# A nanobody interface with the Roseibium ProP expression regulator

Target, the ProP expression regulator from Roseibium (possibly a single domain of it): MNKATYYKIKSEADAFLARLADDHPDVFILDKSRAKIPLKVGIYKDIRKLYPDVSGRVTHFALKRYTSKRSYYRAILSGYHRYDLSVTPSGKVTAKQRDTAKERLKRSLISRSKVAKIGKNETKKGH

Starting nanobody (VHH): QVQLQESGGGLVQPGGSLRLSCAASGTTSLGYIMGWYRQAPGKERELVASILRGGVGSYAESVEGRFTISRDNVKNTLYLQMNSLKPEDTAMYYCRDVDRDSWGQGTQVTVSS

Modelled complex:
């Protein structure tokens, strides 16, 4: 991904995250004074249905940016459930997912957020 | 700065019940996410149960079906109803406001015949 394309997608993803937080303030939490909650595995498809005006590429990038933050890994460790857009329990956080979150909190993720992480198979495990 | 005070711990026999309370002061509201944690001697602190502002709770497998977390958003109080207590539930129990990363000082629960 070239630099100009990356910044365009990043800008669109950040705008979409702001929209998601406005529409779903108890699910998408951008306020740093609040703890995040773990998202349903497969919430991508739910979002695609509600926001058909937003490309799959932008939606995927937005979710990857949101779930790659230290605050999200802390959320994985702070409860046992994942939640859908209605804040309904939708799956559990597994022991393996909690171990992954602990590992991610030990390492810096900033330098790797610029690499083309769009389409990485890590998304198959869910966040 | 929120201050959390647990109460309701004590000594009970196996099969007994206790209700823990956690009163919050220094704030107008509890955190969006509240939790009960416990730590037995020589072990790491573990999450027992957590609850969202809307009342949705989640539980560790070891306590699911026996413990119930609840919150009163008017009184700013968090509760843990503990039924069918077992010796392995013996621990210091801590209230946590997850949003503020604030902890109470703990209340001891001892389950012994």
């Amino acid at each position: 991904m070239n630099k100009a394309t990356y910044y365009k997608i990043k800008s669109e993803a950040d705008a979409f995250l702001a929209r998601l937080a406005d529409d779903h303030p108890d699910v998408f939490i951008l306020d740093k004074s609040r703890a995040k909650i773990p998202l349903k595995v497969g919430i991508y498809k739910d979002i695609r249905k509600l926001y058909p005006d937003v490309s799959g590429r932008v939606t995927h990038f937005a979710l990857k940016r949101y779930t790659s933050k230290r605050s999200y890994y802390r959320a994985i460790l702070s409860g046992y459930h994942r939640y859908d857009l209605s804040v309904t329990p939708s799956g559990k956080v597994t022991a393996k997912q909690r171990d992954t979150a602990k590992e991610r909190l030990k390492r810096s993720l900033i330098s790797r957020s610029k690499v083309a992480k769009i389409g990485k198979n890590e998304t198959k495990k869910g966040h | 700065q929120v201050q959390l005070q647990e109460s309701g711990g004590g000594l009970v026999q196996p099969g007994g019940s206790l209700r823990l309370s956690c009163a919050a002061s220094g704030t107008t509201s509890l955190g969006y996410i509240m939790g009960w944690y416990r730590q037995a001697p020589g072990k790491e602190r573990e999450l027992v149960a957590s609850i969202l502002r809307g009342g949705v709770g989640s539980y560790a497998e070891s306590v699911e079906g026996r413990f119930t977390i609840s919150r009163d958003n008017v009184k700013n109080t968090l509760y843990l109803q503990m039924n069918s207590l077992k010796p392995e539930d013996t621990a210091m129990y801590y209230c946590r406001d997850v949003d503020r990363d604030s902890w109470g000082q703990g209340t001891q629960v001892t389950v012994s015949s």

The site lay mostly on target loops, with a few helix residues such as S78 alongside. Binder Y32 and I33 in CDR1 and D99 in CDR3 met the target loop that carries R34, A35 and I37. CDR2 and the framework residues L47 and A60 covered the target stretch from G79 to Y83 and reached P89, while binder E64 formed a salt bridge with target K92. Residues are numbered sequentially along each chain, not by an antibody scheme.

All structures and outcomes described here were computed, and none was measured in an experiment. Each variant was built on and compared with the parent sequence, meaning the best design up to that point.

## CDR2 and the target stretch from S78 to Y83

S58T was predicted to cause a large impairment of binding. Binder S58 had hydrogen bonded to the backbone of target Y80 and rested against Y80 and H81, whereas the threonine variant could not be placed reliably on the target. Threonine retains the hydroxyl but adds a methyl group on the beta carbon, which may have crowded the site or turned the hydroxyl away from its partner.

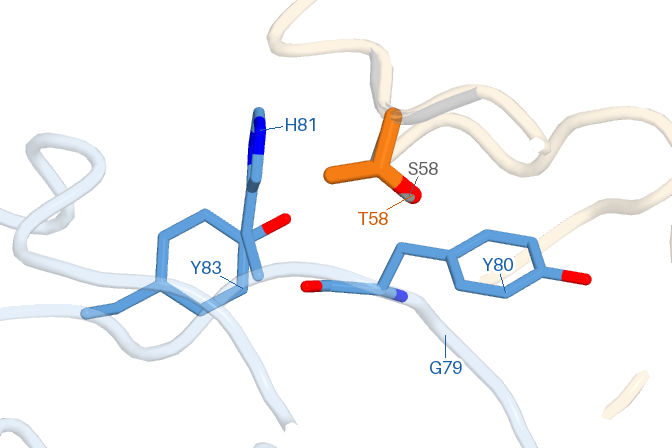
S58T is overlaid on the parent pose, with the old side chain in gray, the new one in orange and target G79, Y80, H81 and Y83 in blue. Only one of the repeated predictions is pictured each time, with dashes for its possible hydrogen bonds; only those that persist from model to model count as bonds in the text.

The S50H variant was modelled as binding far less strongly than the parent sequence. Binder S50 had only grazed target S78 and G79, and histidine added no more than a faint contact with Y83. Meanwhile, the hydrogen bond from binder S58 to the target Y80 backbone disappeared. The rigid imidazole ring may have shifted this part of CDR2 without making a useful interaction of its own.

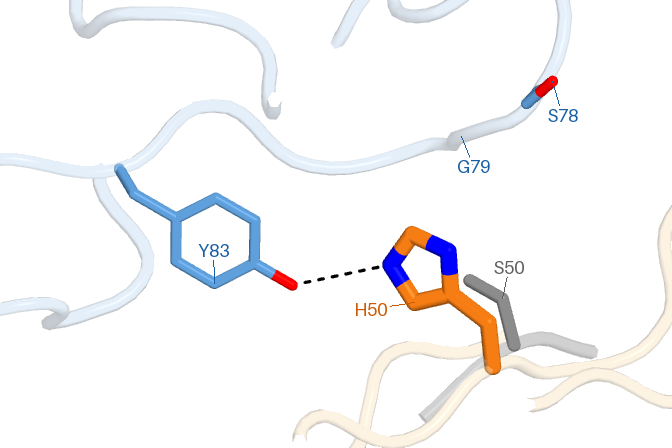
S50H is shown beside target S78, G79 and Y83.

Set against the parent sequence, S58W was a much weaker predicted binder. The replacement removed the hydroxyl that had reached the target Y80 backbone, and no dependable binding geometry emerged. Together with the threonine result, this suggested that the space beside target Y80 and H81 suited serine and little that was larger.

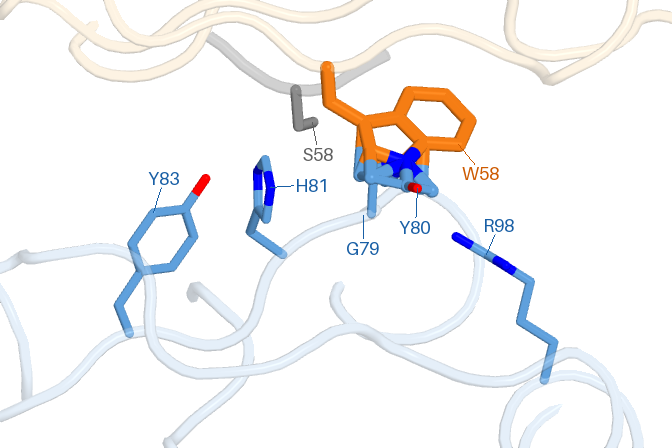
S58W is shown with target G79, Y80, H81, Y83 and R98.

With L52Y, computed binding appeared sharply diminished. Binder L52 had made a nonpolar contact with the ring of target Y83. Two tyrosines can stack in principle, but the variant's position was too uncertain to show any such pairing. A longer, flatter side chain with a polar tip probably fitted less well than leucine.

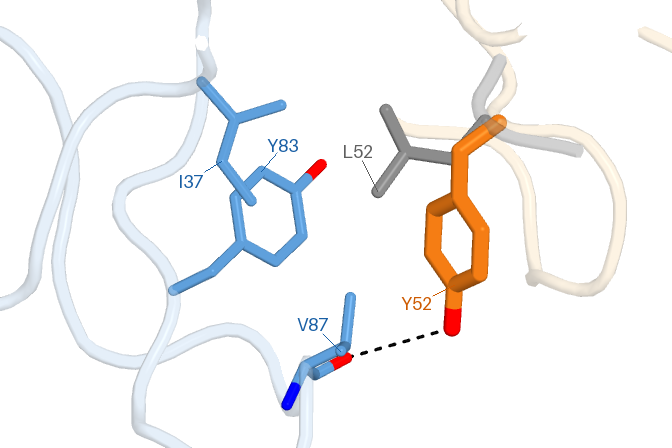
L52Y is shown near target I37, Y83 and V87.

## The target R34 loop and binder G57

Y32F was highly unfavorable for predicted binding. Binder Y32 in CDR1 had lain against target R34, and the phenylalanine variant yielded no trustworthy complex. Only the hydroxyl distinguishes these side chains, so it seemed to matter. However, no hydrogen bond to the target had been identified for it, and the contacts did not explain so large a loss.

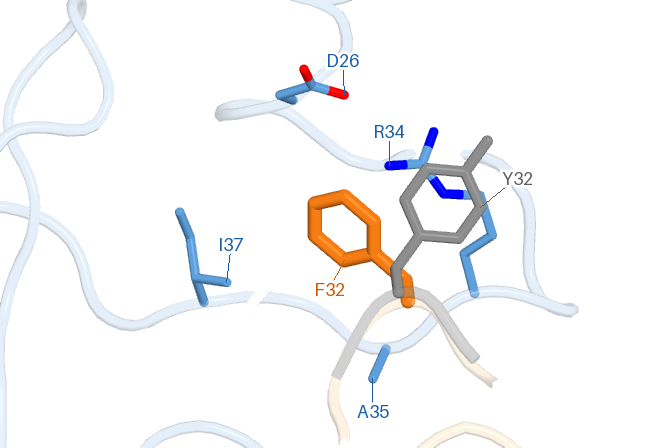
Y32F is shown with target D26, R34, A35 and I37.

For G57Q, the prediction was a severe impairment. Binder G57 in CDR2 had been only marginally in contact with target H81, and the variant had no well-defined placement. Glycine can adopt backbone angles that other residues find costly, so the replacement may have distorted the chain immediately before binder S58.

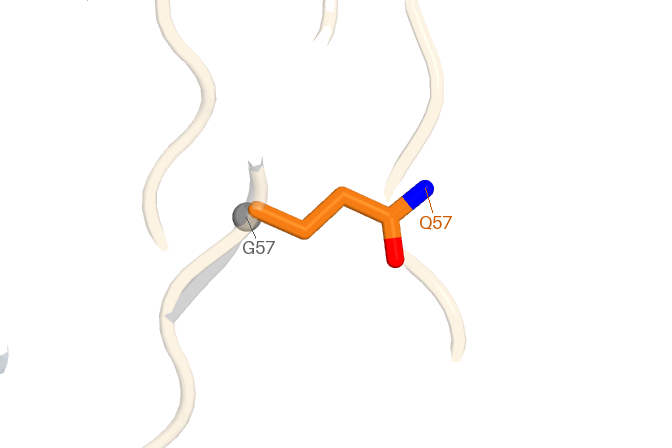
G57Q is shown, with no target residue close enough to be drawn.

The G57D variant was also expected to bind far less strongly than the parent sequence. Whether aspartate kept the light contact with target H81 could not be determined, because the complex was poorly defined. A shorter, charged side chain had thus fared much like a longer, neutral one, which pointed to the loss of glycine itself as the likely cause.

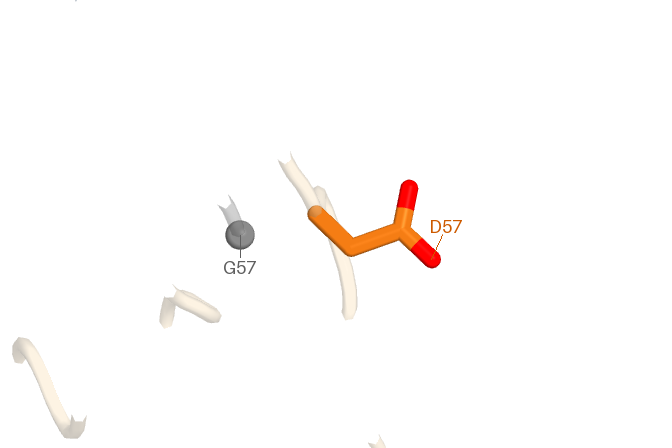
G57D is shown without target residues, none being near enough to draw.

The D99Y variant, compared with the parent sequence, was a far weaker binder in the prediction. Binder D99 in CDR3 had hydrogen bonded to the backbone of target A35, but no reliable arrangement was found with tyrosine. A compact carboxylate is well suited to accepting a bond from a backbone NH, and a long aromatic side chain probably could not reproduce that geometry.

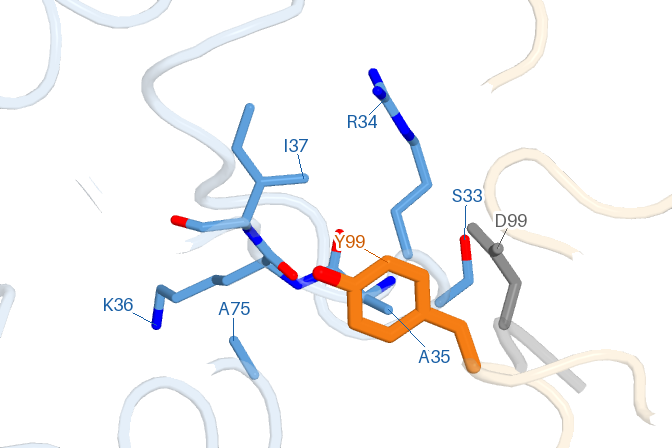
D99Y is overlaid on the parent pose, with target S33, R34, A35, K36, I37 and A75.

## Binder position 56 beside target P89

In the presence of V56S, modelled binding appeared enhanced. Binder V56 in CDR2 had packed against target Y83 and P89, whereas serine only brushed them. Reduced contact did not by itself explain the gain. A small, polar, unbranched residue may have let the loop settle more easily or been better suited to a partly exposed position. V56S was carried forward into the parent sequence.

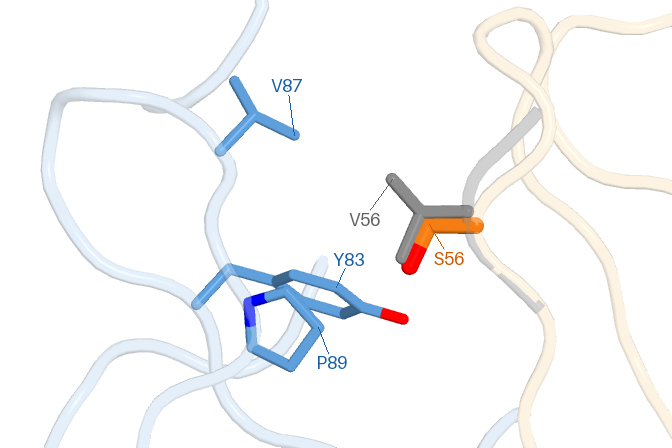
V56S is shown beside target Y83, V87 and P89.

S56T was unfavorable for computed binding relative to this new parent sequence. Threonine restored the packing against target P89 that serine had largely given up, yet this brought no net benefit. Threonine is beta-branched like valine and has a hydroxyl like serine, so serine's advantage seemed to lie in its size or shape more than its polarity. S56 was retained.

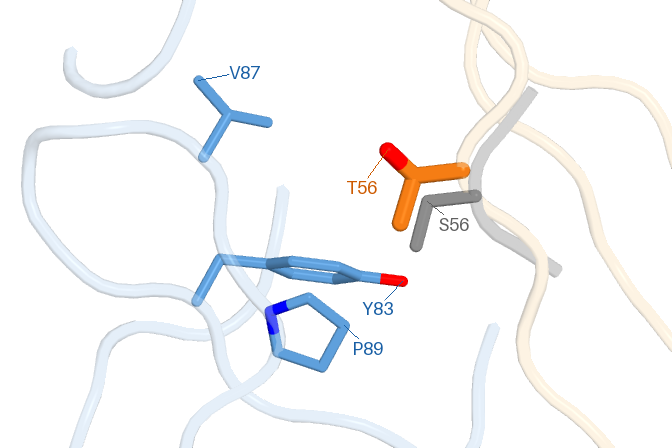
S56T is shown with target Y83, V87 and P89.

## CDR3 and CDR1 at target R34 and A35

On the parent sequence carrying S56, D99Y again gave a large predicted impairment. The aspartate that bonded to the target A35 backbone was gone, and the variant could not be positioned with confidence. The gain in CDR2 evidently had not made this CDR3 residue dispensable.

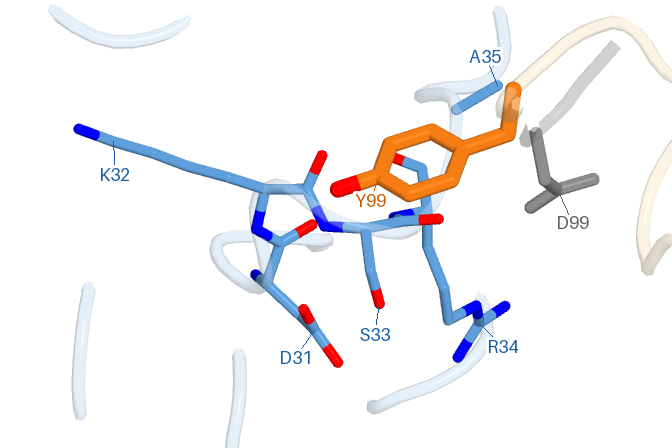
D99Y is overlaid on the parent pose, with target D31, K32, S33, R34 and A35.

The D99S variant was computed to bind much less strongly than the parent sequence. No credible complex was obtained to show whether serine could take over the bond to target A35. Because a small residue failed as well as a large one, bulk alone was an unlikely explanation. The reach of aspartate, or its negative charge near a target loop bearing R34 and K36, probably mattered.

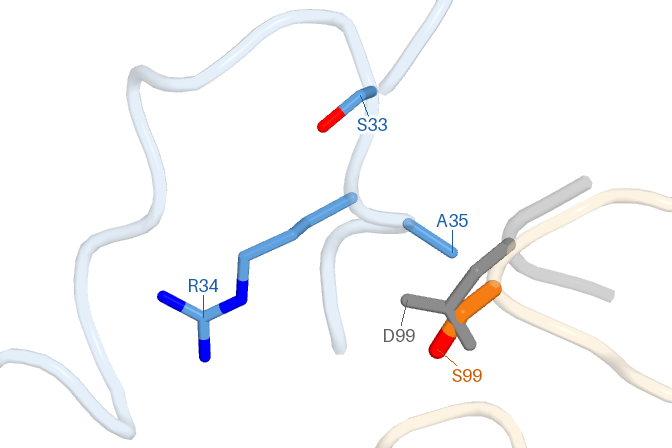
D99S is shown near target S33, R34 and A35.

Set against the parent sequence, Y32R was a far weaker modelled binder. The aromatic ring that had rested on target R34 was removed, and the binding geometry became uncertain. Placing one arginine beside another may have added repulsion, but that could not account for the earlier phenylalanine result. The two variants together suggested a need for both the ring and the hydroxyl of tyrosine.

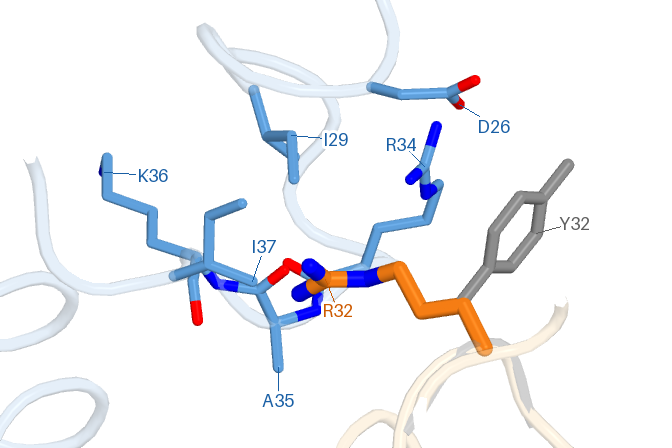
Y32R is overlaid on the parent pose, with target D26, I29, R34, A35, K36 and I37.

## CDR2 along target S78 to H81

With Y59W, predicted binding appeared diminished. Binder Y59 had only skimmed target Y80, while tryptophan packed against H81. Elsewhere, binder L52 gained contact with target I37, and binder S56 gained packing with target Y83 and a hydrogen bond to the V87 backbone. In exchange, binder L47 lost its packing with target S78, and binder S58 its packing with target Y80. The larger ring seemed to have shifted the interface, at the cost of central contacts worth more than the new ones. Y59 was retained.

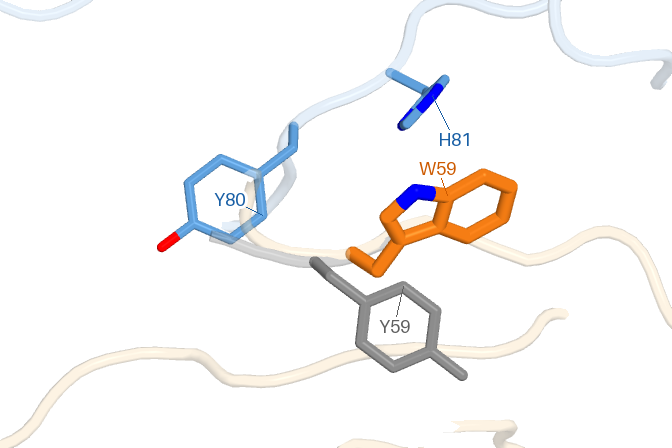
Y59W is shown beside target Y80 and H81.

S50N was favorable for predicted binding. Where binder S50 had scarcely reached target S78 and G79, asparagine hydrogen bonded to the S78 backbone and sat against G79. Its amide apparently extended just far enough to close the gap, and the binder S58 hydrogen bond that had been lost with histidine survived. S50N joined V56S in the parent sequence.

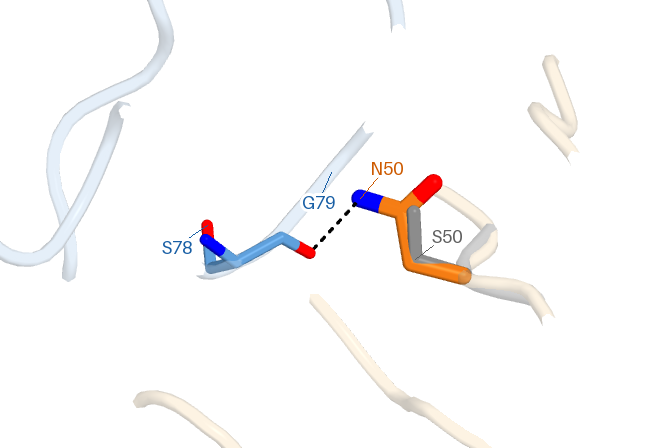
S50N is shown with target S78 and G79.

## The flanks at target A35 and P89

For D99Y on the parent sequence carrying N50 and S56, the prediction remained a severe impairment. Binder D99 had by now packed against target R34 as well as bonding to the A35 backbone, and the tyrosine variant again lacked a dependable placement. The same outcome in three backgrounds suggested a local preference for aspartate that the CDR2 replacements did not relax.

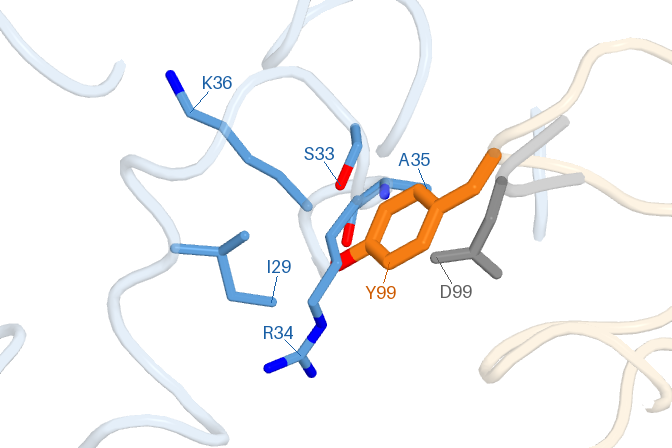
D99Y is overlaid on the parent pose, with target I29, S33, R34, A35 and K36.

The S56W variant was predicted to bind far less strongly than the parent sequence. Serine had made only glancing contact with target Y83 and P89. Although an indole can pack well against tyrosine and proline, no convincing complex resulted. As with valine and threonine, the likeliest reading was that this position favored a small, unbranched side chain.

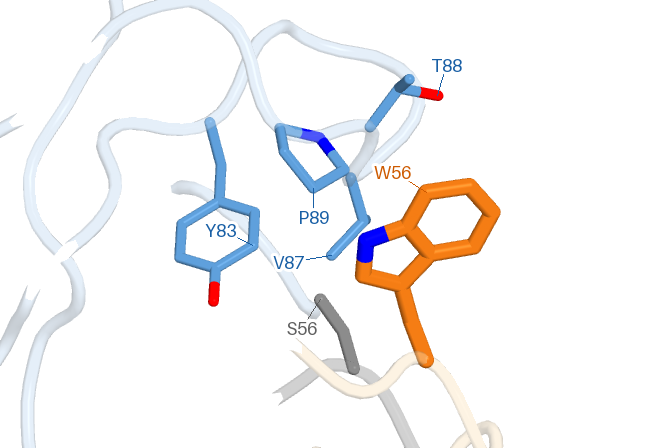
S56W is shown near target Y83, V87, T88 and P89.

## The interface as a whole

The best design overall was S50N+V56S. It was predicted to bind far better than the starting nanobody, and its interface was modelled with confidence.

Final sequence: QVQLQESGGGLVQPGGSLRLSCAASGTTSLGYIMGWYRQAPGKERELVANILRGGSGSYAESVEGRFTISRDNVKNTLYLQMNSLKPEDTAMYYCRDVDRDSWGQGTQVTVSS

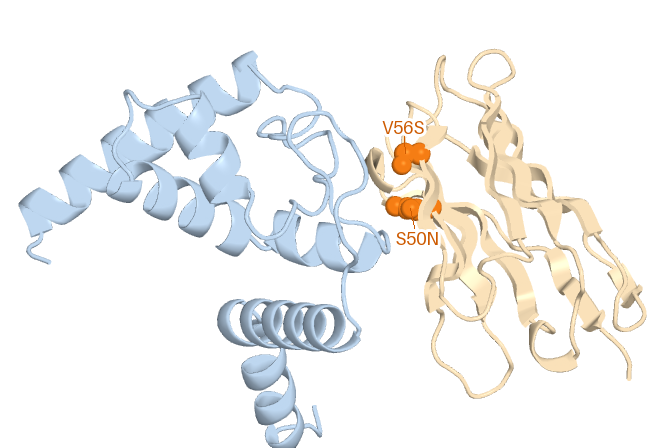
The whole final complex is shown with the target in pale blue, the binder in pale orange and the S50N and V56S side chains as orange spheres.

The predictions favored a binder that met the target's backbone with short polar side chains: N50 at target S78, S58 at target Y80 and D99 at target A35. Around these, they favored tyrosine at binder position 32 against target R34, leucine at 52 against target Y83, a small serine at 56 and glycine at 57. Binder I33, L47 and A60 supplied further packing, the L47 backbone hydrogen bonded to target Y80, and binder E64 paired with target K92. These four residues were never varied, so their preferences remained untested.

The predictions disfavored new or larger aromatic rings at binder positions 50, 52, 56, 58, 59 and 99, and beta-branching at 56 and 58. They also went against every tested replacement of Y32, G57 and D99, including one as conservative as Y32F. Added packing was an unreliable guide on this target, and the computed gains came from trimming a side chain beside target P89 and lengthening another just enough to reach the target backbone.